Interviewer: A lone histidine sits on a loop between two arginines in our target, a DUF5655 domain-containing protein from Candidatus Marsarchaeota group 1.

The target reads: MSVVFDRLPEEKKKLVSQIRAAIMELDKDILEQVRPHRIVYSKGFAMRDFAELVLERGKVVLRTLSRNYTKTIEIRSAEDIEKALQEAKSALLFV

The starting 64-residue minibinder reads: NPAPALEITERDLFEIGRDEGLSPDQARRLVARFKELKAATGKSTNELYPLVAAVAEAIRRQDQ

Here is the predicted structure of the unmutated complex.
Amino acid sequence: MSVVFDRLPEEKKKLVSQIRAAIMELDKDILEQVRPHRIVYSKGFAMRDFAELVLERGKVVLRTLSRNYTKTIEIRSAEDIEKALQEAKSALLFV
Amino acid sequence: NPAPALEITERDLFEIGRDEGLSPDQARRLVARFKELKAATGKSTNELYPLVAAVAEAIRRQDQ
């Protein structure tokens, strides 16, 4: 269980659950690692990370590793989930 | 009994500090501050986690 995410209001915990499920649907080889303060996503046997969910100054954000930089997308609603998924799909291309 | 919560390590806390926008040196100071708070209160890092934002802000103000 993630200490950080478990302290969120129920509405935001539902958003976290929604984005977690959506990320795992992107590819059959995605691995999810739950840490106390973030959730990390990797693909393949090499365990190369392409995305993580964190709290950043109290905000739920998805960070993606795309080529040579990190992108951060705040998750406030279902619309943000779709934006985050597009960035995660892009990051998967370079895992 | 419910499953125990994952314990926030010092490395986790350093990363939390970085997520709050602290520099590496500032994040190390956050970790040190939490060691002091744990000693003073007897509380775990998980119990003290709600103080992260305030401690991070105090550290940023010191460096102005």
């Amino acid at each position: 269980m993630s200490v950080v995410f478990d302290r969120l209001p129920e509405e935001k915990k539902k958003l976290v659950s929604q984005i977690r499920a959506a990320i795992m649907e992107l590819d059959k080889d995605i691995l999810e690692q739950v840490r106390p303060h973030r959730i990390v996503y990797s693909k393949g046997f090499a365990m190369r990370d392409f995305a993580e969910l964190v709290l950043e100054r109290g905000k739920v954000v998805l960070r993606t590793l795309s080529r040579n930089y990190t992108k951060t997308i705040e998750i406030r609603s279902a619309e943000d989930i779709e934006k985050a998924l597009q960035e995660a799909k892009s990051a998967l291309l370079f895992v | 009994n419910p499953a125990p919560a994952l314990e926030i390590t010092e490395r986790d806390l350093f990363e939390i500090g970085r997520d709050e926008g602290l520099s590496p040196d500032q994040a190390r100071r956050l970790v040190a501050r939490f060691k002091e708070l744990k000693a003073a209160t007897g509380k775990s890092t998980n119990e003290l986690y709600p103080l992260v934002a305030a401690v991070a802000e105090a550290i940023r103000r010191q460096d102005q």

How do they meet?

Designer: The binder's first helix lines up acidic side chains along target R35, H37, R38 and R63. Its opening loop reaches target V3, R35 and P36, and its third helix rests against target V3, V4 and R7. Every structure and outcome here is computed, not measured. Each round alters the best design so far, the parent.

Interviewer: Binder E47, in the third helix, only grazes target R7. Does E47S disrupt association?

Designer: No, predicted association is essentially unaffected, so the parent stays. Serine makes no lasting contact, and the glutamate probably contributes little.

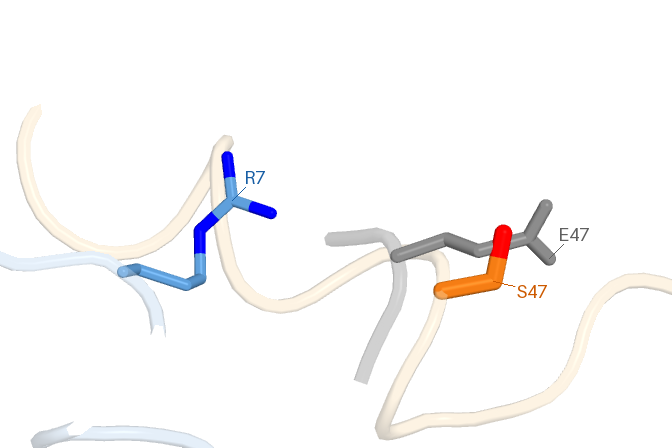
E47S near target R7, with the old side chain gray, the new one orange and target residues blue. Throughout, dashed lines are the polar contacts of just the one model drawn; the discussion ignores those that don't recur across predictions.

Interviewer: Binder L6, in the opening loop, lies against target R35 and P36, while R11 in the first helix has no steady partner. If L6M+R11Q were the only difference, would binding remain the same?

Designer: No, it is predicted to increase, and this becomes the parent. M6 rests on target P36, and Q11 stays clear. Removing a positive charge may suit this arginine-rich site, or flexible methionine may fit better, but neither swap is tested alone.

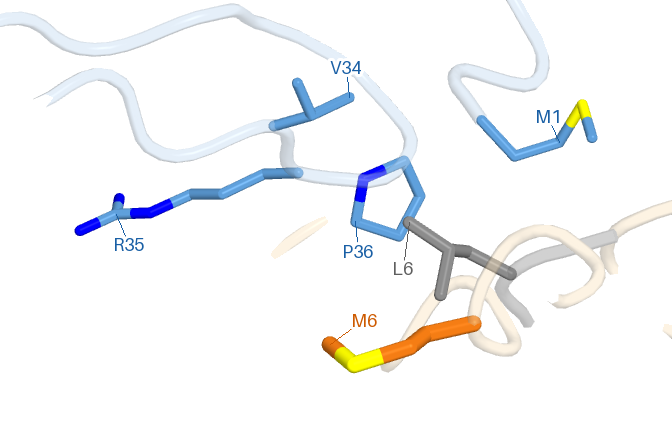
L6M beside target M1, V34, R35 and P36.

Interviewer: Binder I8, in that loop, touches target V3, and D19 in the first helix forms salt bridges with target R38 and R63. Should we expect I8M+D19S to improve the binder?

Designer: No, expect a decline. The variant has no reliable modelled placement. Serine cannot balance two arginines' charge, a plausible cause, though I8M may contribute.

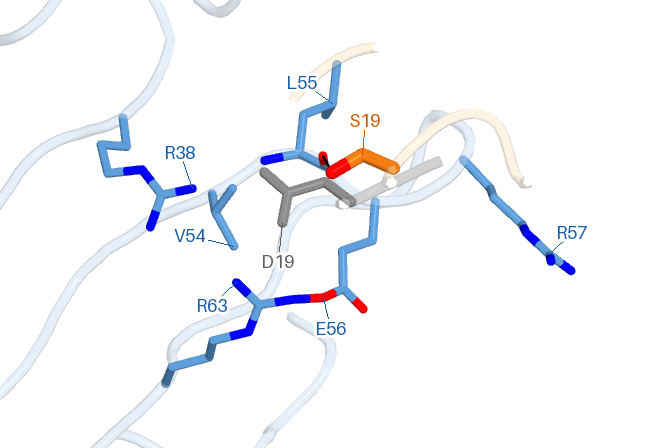
D19S near target R38, V54, R57 and R63.

Interviewer: D19E keeps the charge that pairs with target R38 and R63. Is it deleterious to binding?

Designer: Yes, it is predicted to be. Yet E19 retains both bridges, touches target V54 and makes a backbone hydrogen bond with target R57. These contacts don't explain the decline; perhaps the longer side chain costs more to hold in place.

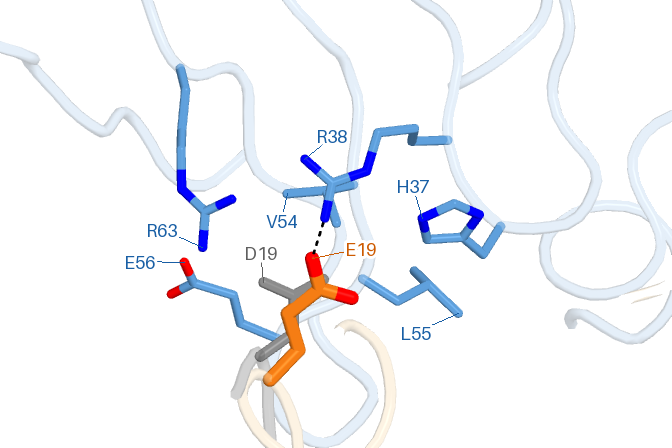
D19E among target H37, R38, V54 and R63.

Interviewer: Binder M6 rests on target P36, and I16 in the first helix on target H37. Does M6F+I16L disrupt association?

Designer: Yes, predicted association is severely disrupted, with no trustworthy arrangement to inspect. Both positions remain hydrophobic, so shape may matter: the rigid ring, leucine's different branching, or both.

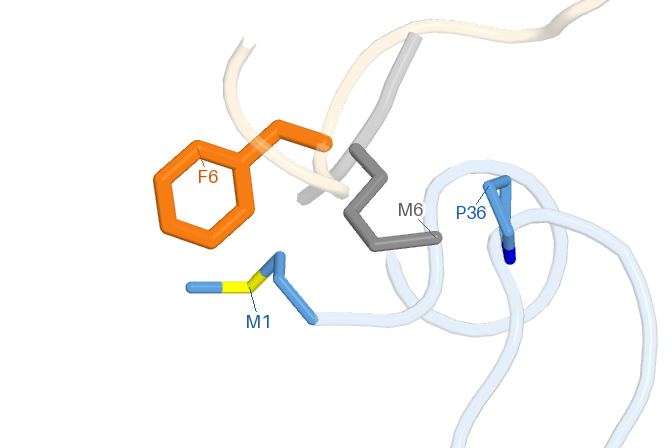
M6F beside target M1 and P36.

Interviewer: In the binder's third helix, N46 has a backbone hydrogen bond with target R7, and P50 lies against that arginine. With N46Y+P50Y, would binding stay the same?

Designer: No, predicted binding falls sharply, and the binder's position becomes uncertain. Two bulky rings may crowd target R7, though their effects cannot be separated.

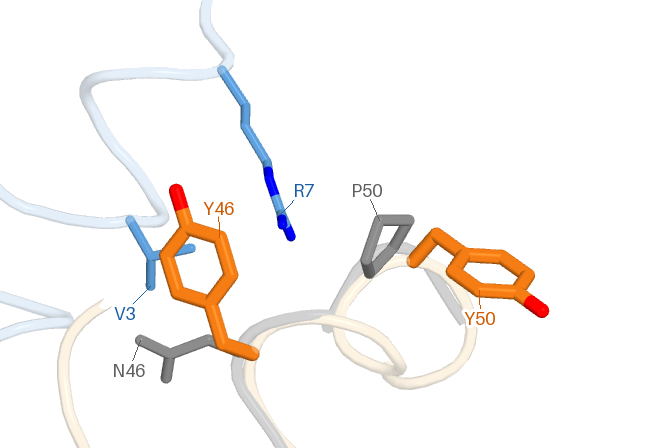
N46Y+P50Y near target V3 and R7.

Interviewer: Binder A5 in the opening loop and V55 in the third helix both lack steady target contacts. Should A5G+V55E bring an improvement?

Designer: Yes, improvement is expected, and both swaps carry forward. G5 just brushes target P36 and E55 has no steady partner, so contacts explain little. Glycine might let the loop settle differently, or extra negative charge might favor the positive site.

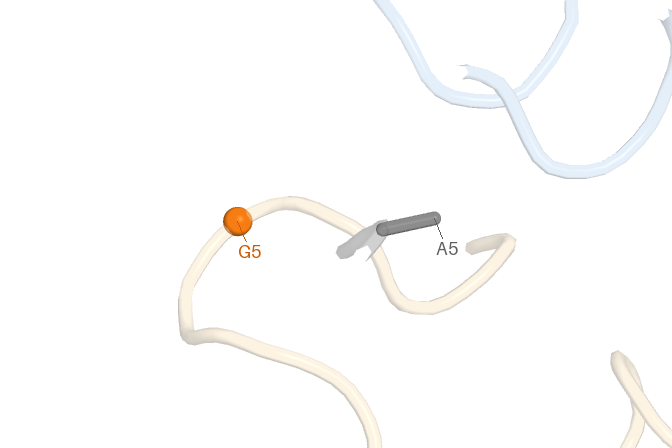
A5G with the old binder laid onto the new pose and no target residue close enough to draw.

Interviewer: In the third helix, binder Y49 lies against target V4 and R7, while binder R60 sits near the like charge of target R57. Is Y49V+R60Y deleterious?

Designer: Yes, strongly so in the prediction. V49 only skims target V3, V4 and R7, Y60 finds no lasting contact, and binder M6 loses the packing it has on target R35 in this parent. Losing tyrosine's broad surface probably outweighs any relief from repulsion, but neither swap is isolated.

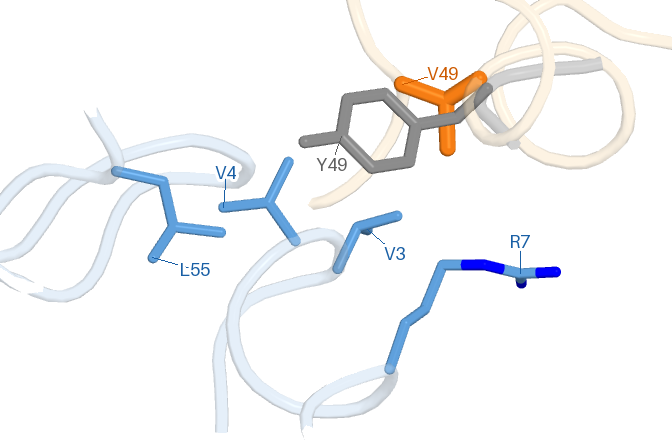
Y49V beside target V3, V4, R7 and L55.

Interviewer: Binder E15, in the first helix, forms a salt bridge with target R35 and both hydrogen-bonds to and leans on target H37. Does E15G disrupt association?

Designer: Yes, modelled association suffers greatly, and no dependable complex emerges. This single swap suggests those contacts matter, although glycine may also loosen the helix.

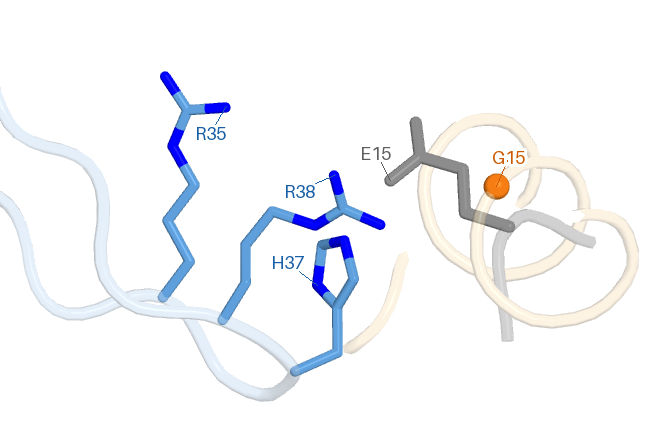
E15G facing target R35, H37 and R38.

Interviewer: Binder G21, in the loop after the first helix, has no steady contact. If G21L were the only difference, would binding be unchanged?

Designer: No, it is predicted to increase, giving a new parent. L21 settles against target E56 and R57, and binder D19 gains contact with target V54. Charged side chains have hydrocarbon stems, and leucine probably helps by covering them.

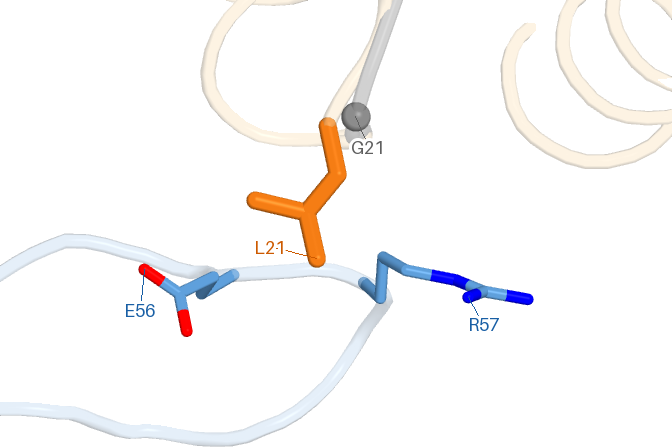
G21L beside target E56 and R57.

Interviewer: Binder E7 in the opening loop grazes target P36. D12 in the first helix pairs with target R35 and touches H37. Should we expect improvement from E7D+D12L?

Designer: No, expect a steep decline, with no clear docking arrangement. Leucine cannot form the salt bridge, which makes D12L the likelier cause, without excluding E7D.

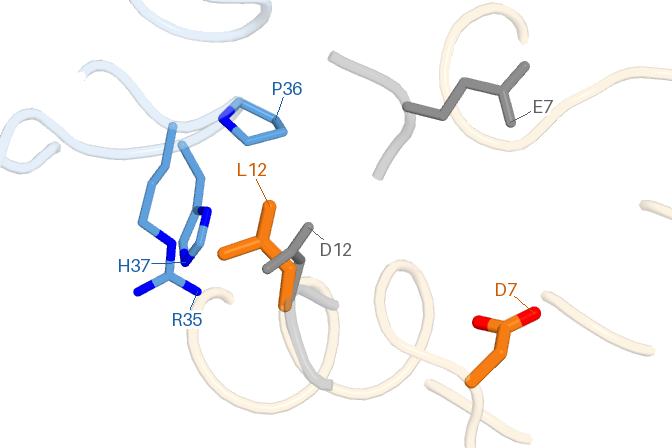
E7D+D12L laid onto the earlier design's pose, near target R35, P36 and H37.

Interviewer: Binder I8 touches target V3, and E15 engages target R35 and H37. Is the conservative pair I8L+E15D deleterious?

Designer: Yes, computed binding is weaker. L8 shifts to target P36, and D15 hardly reaches target H37 and R38. Binder D12 gains a hydrogen bond to H37, but both it and M6 lose their hold on target R35. Aspartate may be too short here, though the loop swap could also drive the rearrangement.

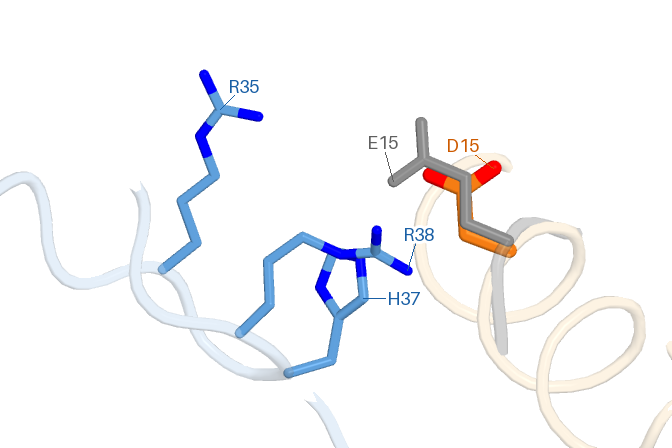
E15D near target R35, H37 and R38.

Interviewer: Binder M6 now covers target V34, R35 and P36, and L21 covers target E56 and R57. Does M6E+L21G disrupt association?

Designer: Yes, heavily, according to the prediction. E6 only brushes target V3 and P36, and G21 has no steady contact. Binder D19 also loses its packing against target V54 and its backbone hydrogen bond with target R57. Added negative charge apparently cannot make up for lost packing in both loops.

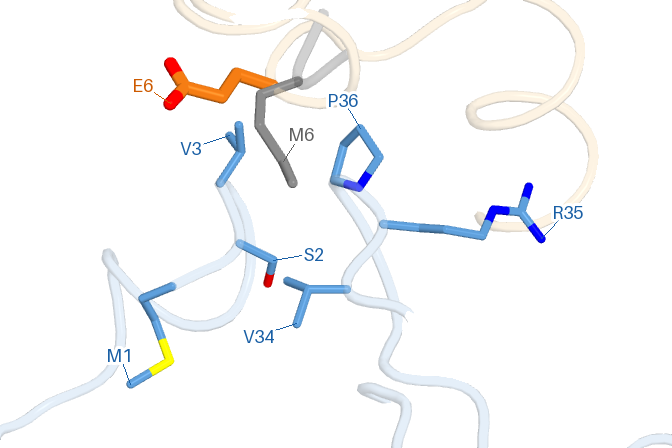
M6E near target V3, V34, R35 and P36.

Interviewer: E15D+E57R shortens the glutamate holding target R35 and H37, and reverses the charge of binder E57, which grazes target R57 from the third helix. Should the binder improve?

Designer: No, expect a large decline. The complex is too uncertain to read contacts from. Shorter reach at position 15 may combine with repulsion between the new arginine and the target's R57.

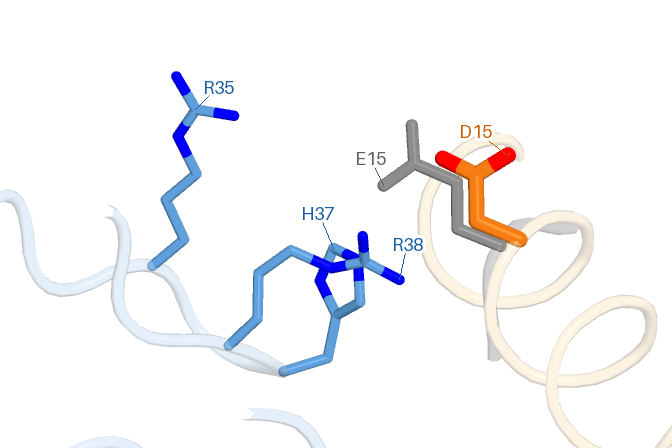
E15D beside target R35, H37 and R38.

Interviewer: Binder E15 and I16 both lean on target H37, with E15 also bridging to target R35. Is E15N+I16T deleterious?

Designer: Yes, it is predicted to be very harmful, leaving no convincing placement. Asparagine gives up charge and length, and threonine offers less hydrophobic surface. Either could weaken the grip around the histidine.

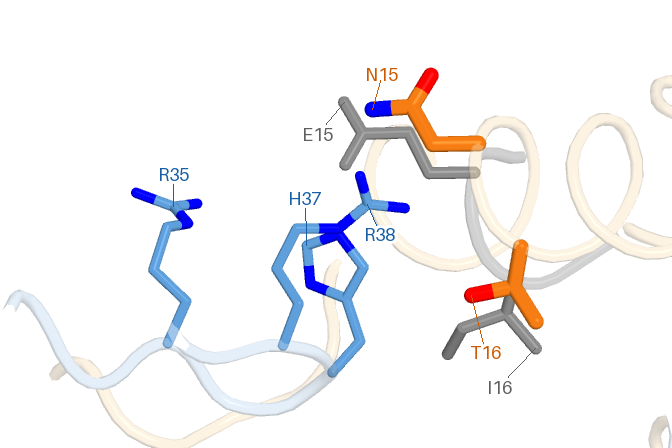
E15N+I16T facing target R35, H37 and R38.

Interviewer: E15M+E20Y replaces that same partner of target R35 and H37, along with binder E20, which rests on target R57 from the first helix. Would binding remain the same?

Designer: No, modelled binding drops a long way, and the binder's location is unresolved. Methionine has length but no carboxylate, which fits a need for charge at position 15. However, E20Y removes another acid and adds bulk, so it may share the blame.

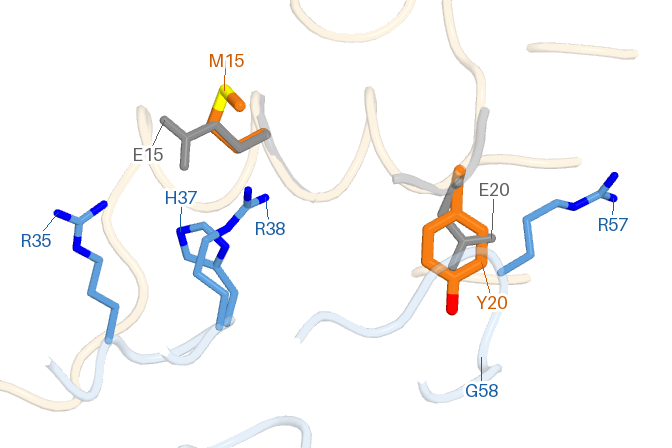
E15M+E20Y near target R35, H37, R38, R57 and G58.

Interviewer: Binder D12 bridges to target R35 and touches H37. Does D12S alone disrupt association?

Designer: Yes, the predicted loss is large. S12 still touches target H37 and even hydrogen-bonds to it, but its salt bridge is gone, and binder E15 switches its own from target R35 to R38. Leaving R35 without either acid is the likely cost.

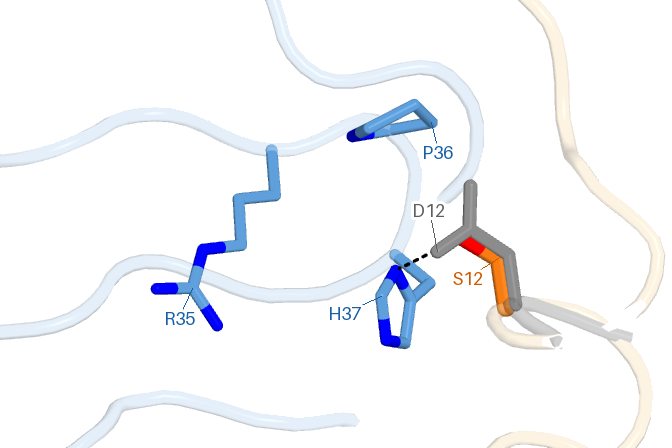
D12S beside target R35, P36 and H37.

Interviewer: Which design comes out best overall?

Designer: The one carrying A5G+L6M+R11Q+G21L+V55E. It is predicted to bind far better than the start, with a confidently modelled interface.

Its sequence is: NPAPGMEITEQDLFEIGRDELLSPDQARRLVARFKELKAATGKSTNELYPLVAAEAEAIRRQDQ

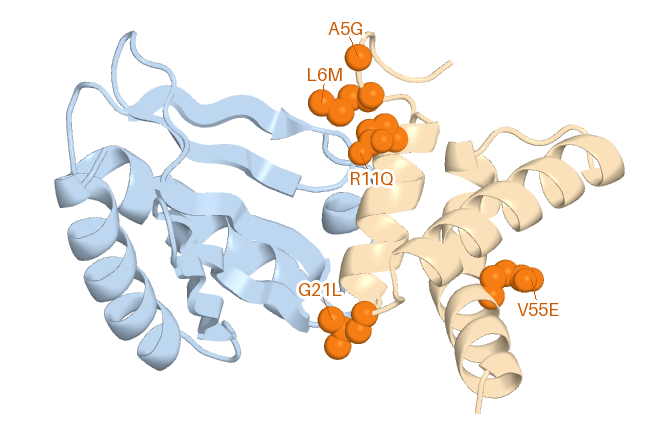
The final complex, with the target pale blue, the binder pale orange and side chains that differ from the start as orange spheres.

Interviewer: What does this target want from a binder?

Designer: The predictions favor precisely placed acids along the first helix: D12 and E15 for target R35 and H37, and D19 for target R38 and R63. Length appears to count alongside charge. Aspartate beats glutamate at 19, while every variant replacing glutamate at 15 fares worse, mostly with a second swap.

Around those acids, they favor hydrophobic packing. Binder L21 against target E56 and R57 is the one gain traced to a single swap. The best design also has M6 on target V34 through P36, I8 on target V3, I16 on target H37, Y49 across target V3, V4 and R7, and P50 on target R7, though the evidence for these comes from paired swaps.

They disfavor removing the salt-bridging acids, even for a side chain that can hydrogen-bond. More tentatively, they argue against shrinking binder Y49, putting rings at binder positions 6, 46 and 50, or adding positive charge near target R57.